The target is an LXG domain-containing protein, possibly a single domain of it: MAKGTLADLVETLNAEKAAANQTAFQDINDDAQVLLEYAQGMTDYLSRINDNQHAINRDLVKSDYLGGEISKSEVAITMLDKYLNKAVVLLEKAQR

The starting binder is a 64-residue minibinder: SKEELFKKAKEVWEKLKKPKKEIVEFYKEAKKKGKIDIEAYNEAYKEAVELGKEAIEIMKEIMQ

Structure prediction before any mutation:
Amino acid sequence: MAKGTLADLVETLNAEKAAANQTAFQDINDDAQVLLEYAQGMTDYLSRINDNQHAINRDLVKSDYLGGEISKSEVAITMLDKYLNKAVVLLEKAQR
Amino acid sequence: SKEELFKKAKEVWEKLKKPKKEIVEFYKEAKKKGKIDIEAYNEAYKEAVELGKEAIEIMKEIMQ
């Protein structure tokens, strides 16, 4: 009688702990997924800018178009680095 | 193993810092001089895109 009740209590506590751990892991993965979506967006943006580079004169950067493209690339690579850094740190914590 | 994947992801992310620094310097050069070495700029871009793709793929694998 008491042994069965204690076993039921232990099973319940273990199930609650397992569920809590699973939820915490899922929250971390969800946050990392968002960060990786942002990083993917910046990578895709960099690829699109790079695909347009064949039209750029080797010795000329004075046009507002080329200056704009270089400014966008500076922003995109900076944000890519930022998002990857945050994702690495977050996932590393999830590993313990 | 996830530990090896984290090590690999961090190594790729550390490598990304070089083309990031180069692109930032090309931006400054373009504003200052009005021209840059387009071939060197394209190589930094290509490297950044490849490293970014690799890092993202590794991190996706860690999440699985």

The site is mostly helical. Nonpolar target residues such as L36, L46, I70, I77, L84, V88 and L91 lie among polar ones, including the acidic E74, D81 and E92. The binder meets this surface with two helices joined by a loop. All effects on binding described here are predictions, and the structures behind them are computed rather than measured. Each round alters the running best, initially the starting design.

Round 1 makes the change L16M in helix 1, and the variant scores below the running best. The leucine rests against target I77 and L80, whereas the methionine variant cannot be placed reliably. A branched, less flexible side chain may suit this nonpolar patch better.

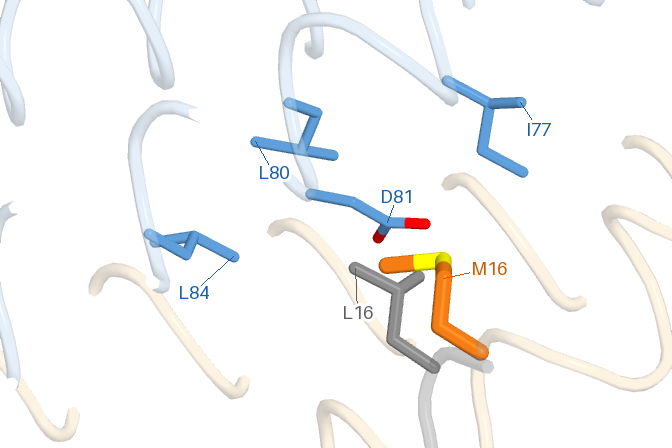
L16M beside target I77, L80, D81 and L84, with the old side chain gray, the new one orange and target residues blue. Here and below, any dashes link polar atoms that lie close in one sampled model; the discussion ignores those that don't recur across predictions.

Round 2 combines I23H in helix 1 with G34M in the loop, and the predicted effect is negative. Binder I23 lies against target S73, while G34 only grazes target V61 and K62. The new binding geometry is uncertain, and either a more polar residue at 23 or the loss of a flexible glycine could be responsible.

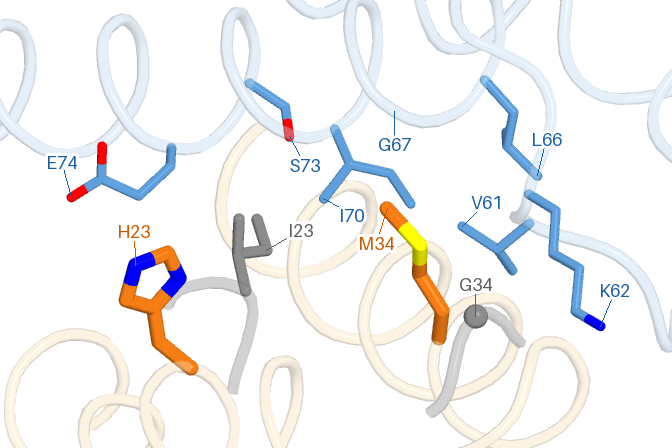
G34M and I23H, overlaid on the earlier pose near target V61, K62, I70 and S73.

In round 3, K53G in helix 2 scores about level with the running best and is not kept. Glycine gives up most of the lysine's contact with target T43, which suggests that this contact contributes little.

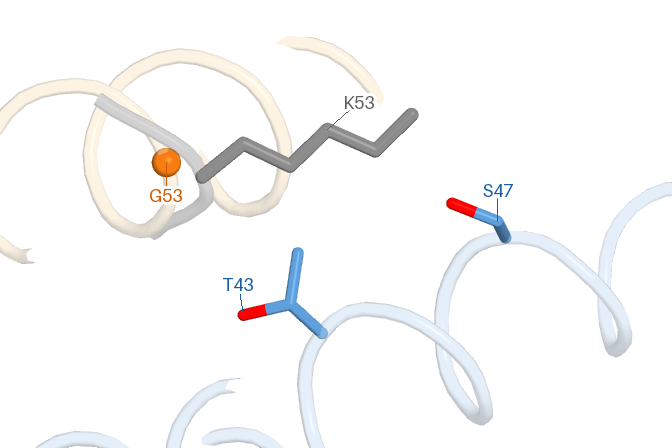
K53G near target T43 and S47.

Round 4 pairs K20T with V24F in helix 1 and is disfavored by the calculation. Binder K20 lies along target I77 and forms a salt bridge with D81, and binder V24 touches target E74. No dependable pose emerges. Threonine cannot keep the salt bridge and phenylalanine may crowd the interface, but the effects are not separated.

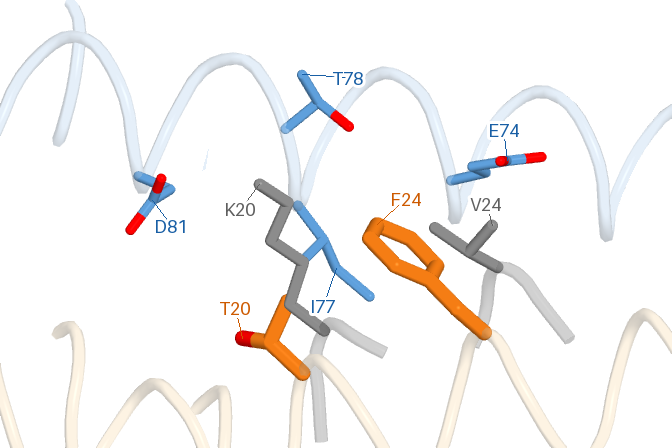
K20T and V24F with target E74, I77, T78 and D81.

For K60Y in round 5, the predicted effect is neutral. The helix 2 lysine only brushes target L36 and Q40. Tyrosine settles against L36, but the added contact brings no clear advantage, and the change is dropped.

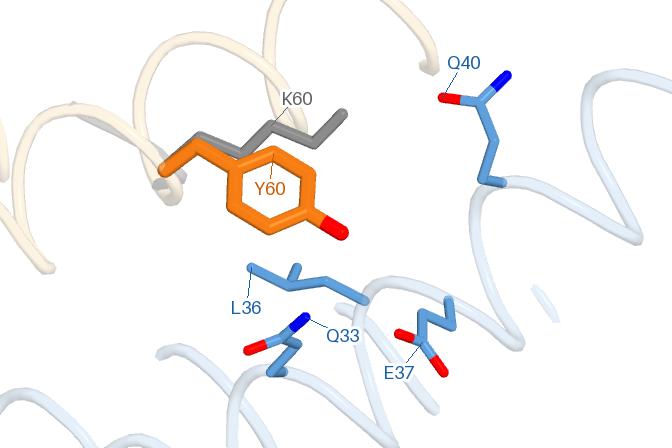
K60Y near target Q33, L36, E37 and Q40.

Round 6 brings W13Y and G34I, which together score below the running best. In helix 1, W13 donates a hydrogen bond to target D81 and lies against N85. With the variant's placement unresolved, the smaller ring and the stiffer loop both remain possible causes.

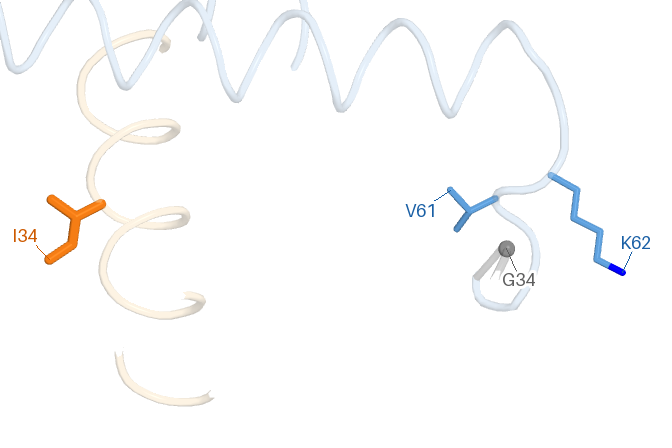
G34I, overlaid on the earlier pose beside target V61 and K62.

Round 7 joins A30S to M63K, and the calculation disfavors the pair. Binder A30 scarcely reaches target I70, while M63, at the end of helix 2, sits against target A32, Q33 and L91. Placing a charge in that largely nonpolar spot is plausibly costly, although there is no trustworthy pose to confirm it.

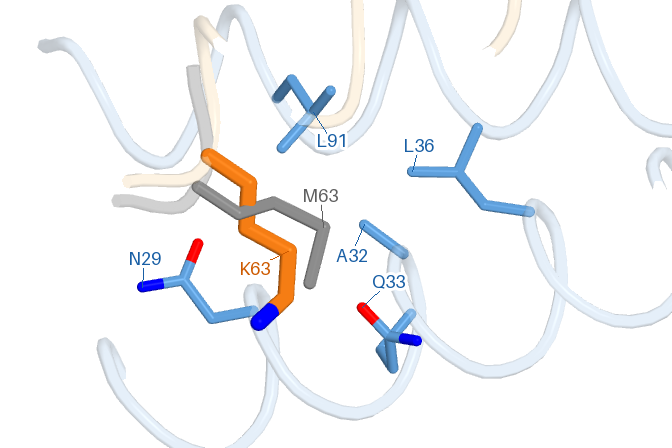
M63K among target N29, A32, Q33, L36 and L91.

In round 8, K20M accompanies M63K, and the predicted effect is negative. Methionine cannot reproduce the salt bridge from binder K20 to target D81, and the complex is again poorly defined. Both variants containing M63K fare worse, which casts suspicion on it without isolating it.

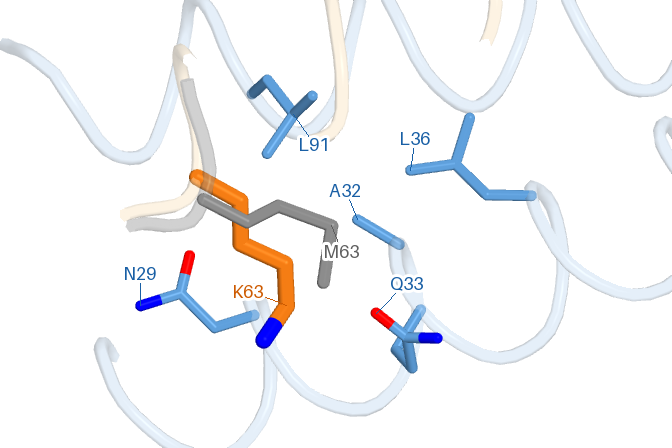
M63K with target A32, Q33 and L91 nearby.

Round 9 tests F6R in helix 1, which scores roughly the same as the running best and is set aside. Phenylalanine contacts target L91, E92 and Q95, whereas arginine retains only Q95. Binder M59 picks up L91, which may offset the loss.

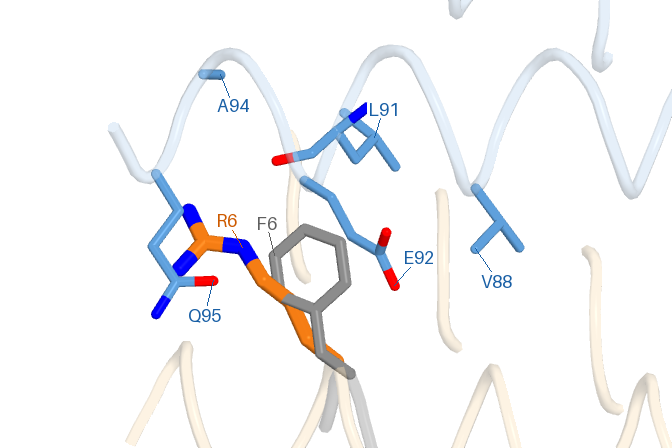
F6R facing target V88, L91, E92 and Q95.

I62K, in round 10, is disfavored by the calculation. This helix 2 isoleucine makes only glancing contact with target L91 and Q95, and the variant has no reliable pose, so the contacts do not explain the result. The isoleucine may instead support the binder's own fold.

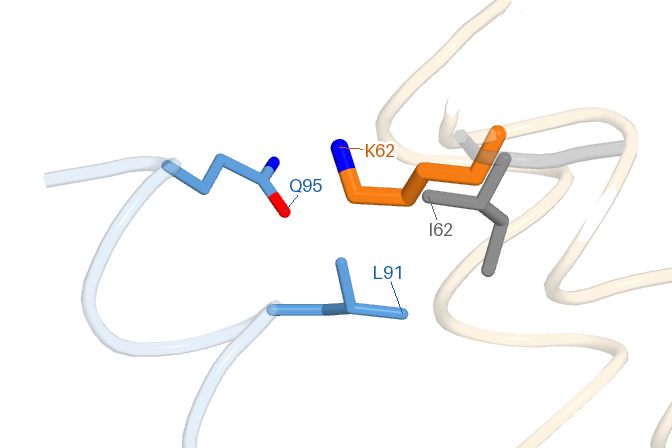
I62K near target L91 and Q95.

Round 11 combines F26L in helix 1 with N42Q in helix 2, and the predicted effect is neutral. Position 26 loses a faint contact with target I70, while Q42 reaches target Q53. Binder K20 trades its salt bridge to target D81 for a hydrogen bond to T78 and contact with E74, so that particular bridge seems replaceable. Neither change is retained.

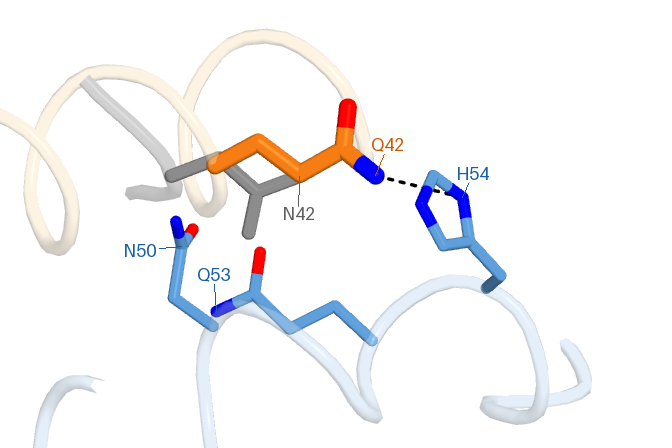
N42Q beside target N50, Q53 and H54.

With K2L and I38L, round 12 scores about even with the running best. Binder position 2 touches target Q95 with either side chain, and position 38, early in helix 2, shifts from target R58 to N57 and L60. These outlying positions appear tolerant, but the pair is not carried forward.

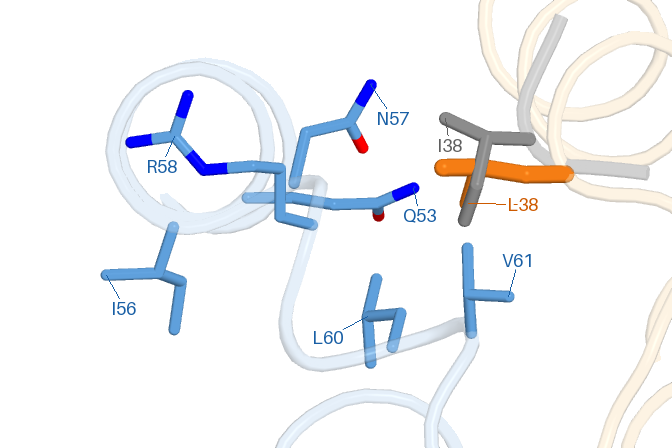
I38L near target N57, R58, L60 and V61.

Round 13 introduces K10H and I56S, and the variant scores below the running best. In helix 1, K10 touches target V88 and pairs with the charge of E92. In helix 2, I56 rests on target A39 and Q40. The new arrangement is uncertain, but a mostly uncharged histidine and a small polar serine would each be expected to weaken those interactions.

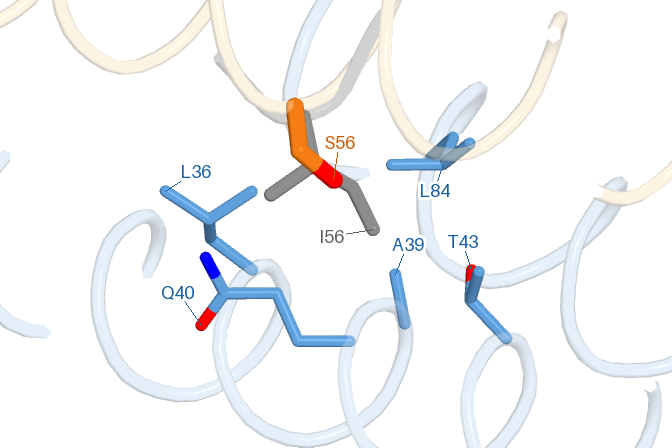
I56S with target L36, A39, Q40, T43 and L84.

In round 14, K10Q and K60I have a negative predicted effect. Glutamine cannot form the salt bridge to target E92, and no convincing pose results. Since position 60 tolerates tyrosine, the lost charge at 10 is the likelier cause, though it is not tested alone.

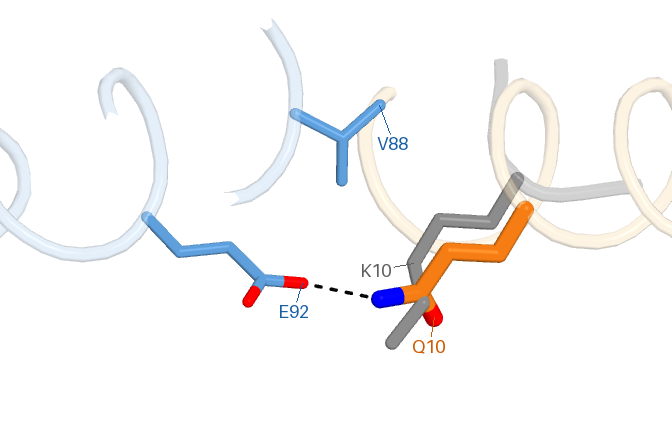
K10Q beside target V88 and E92.

Round 15 makes A30L in helix 1 and M59L in helix 2, and the pair scores above the running best. L30 rests against target I70, which alanine hardly reaches. L59 keeps target L36 and V88 while exchanging L84 for L91, and binder K17 gains a salt bridge to target D81. Extra nonpolar contact at 30 is a plausible explanation, but neither change can be credited alone. Both are carried forward.

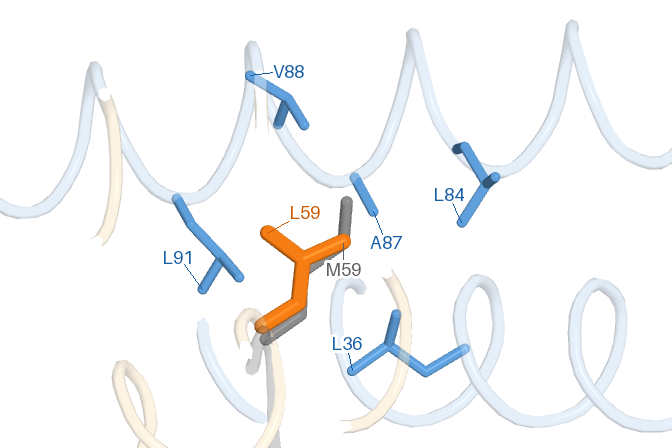
M59L among target L36, L84, A87, V88 and L91.

W13I, in round 16, is favored by the calculation and joins the running best. Before the change, the tryptophan hydrogen-bonds to both the side chain and backbone of target D81 and touches L84 and N85. Isoleucine keeps only L84, and the K17 salt bridge also disappears. Meanwhile binder L16, K20 and Y27 gain contacts with target D81, T78 and G67, respectively. The smaller side chain may let helix 1 seat better, outweighing the lost polar interactions.

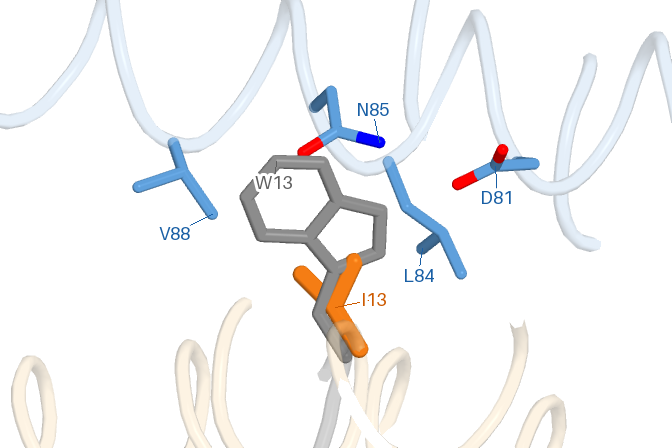
W13I facing target D81, L84, N85 and V88.

Round 17 shortens a loop residue with I36V, and the predicted effect is positive, so valine stays. Isoleucine leans on target L66, whereas valine only skims L66 and I70. Binder I23 gains contact with target S73, and binder L30 with target G67 and I70, although binder Y41 loses its hydrogen bond to S73. The loop may be making room for its neighbors, but these mixed shifts give no clear explanation.

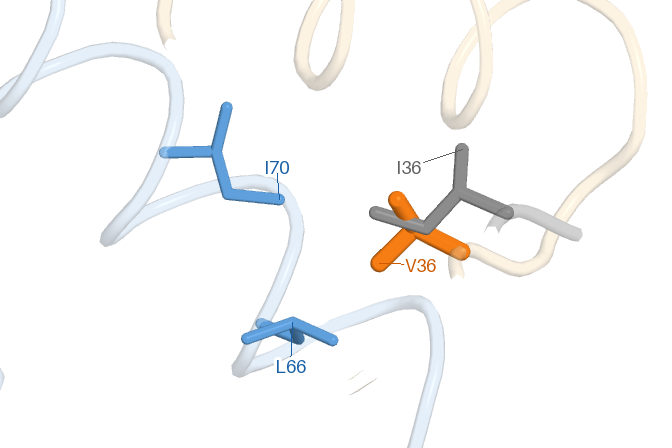
I36V near target L66 and I70.

Round 18 combines Y45V with L59M in helix 2, and the variant scores above the running best and replaces it. Valine keeps target L46 and N50 but gives up the tyrosine's contact with I49 and hydrogen bond to S73. The restored methionine holds target L36, V88 and L91 and adds L84 and A87. Binder F6 and I13 also gain target V88. A flexible methionine may fill this nonpolar patch better, in which case round 15 improves despite M59L, but the pairing leaves each contribution unknown.

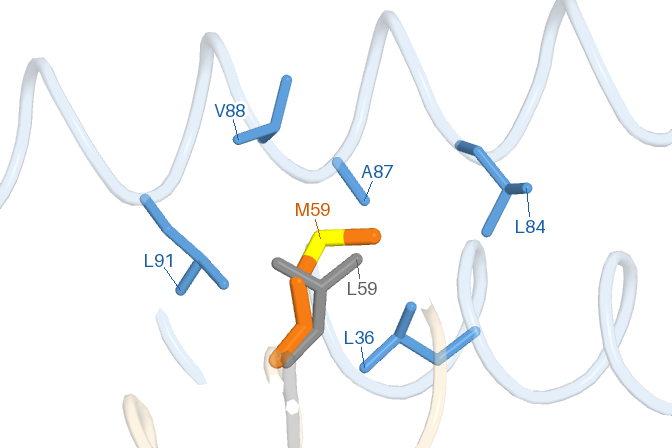
L59M among target L36, L84, A87, V88 and L91.

The overall best design carries W13I, A30L, I36V and Y45V, and scores far above the start: SKEELFKKAKEVIEKLKKPKKEIVEFYKELKKKGKVDIEAYNEAVKEAVELGKEAIEIMKEIMQ

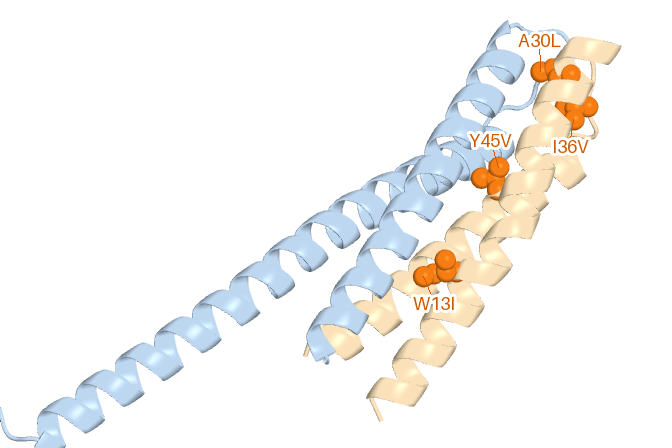
The whole final complex, with the target pale blue, the binder pale orange and side chains that differ from the start as orange spheres.

Against this target, the predictions favor a long nonpolar face built largely from aliphatic side chains. In the confidently modeled final complex, binder I13, A55, M59 and M63 cover the target patch around L36, L84, V88 and L91, with binder I56 alongside on target A39 and Q40. Binder L16 and I23 meet target I77, binder V45 and V49 meet target L46, and binder Y27, L30 and Y41 cover the region of target L66 and I70. Compact branched residues are favored at 13 and 36, as are leucine at 30 and valine at 45 in the combinations tested.

The favored design also keeps lysines at 10 and 20, opposite target E92 and D81, and a hydrogen bond from Y41 to target S73. Binder positions 6, 53 and 60 appear more tolerant. The predictions argue against methionine at 16 and lysine at 62. On the weaker evidence of paired changes, they also argue against removing the charges at 10 and 20, placing polar residues at 23, 56 or 63, and replacing the loop glycine at 34 with a bulky side chain.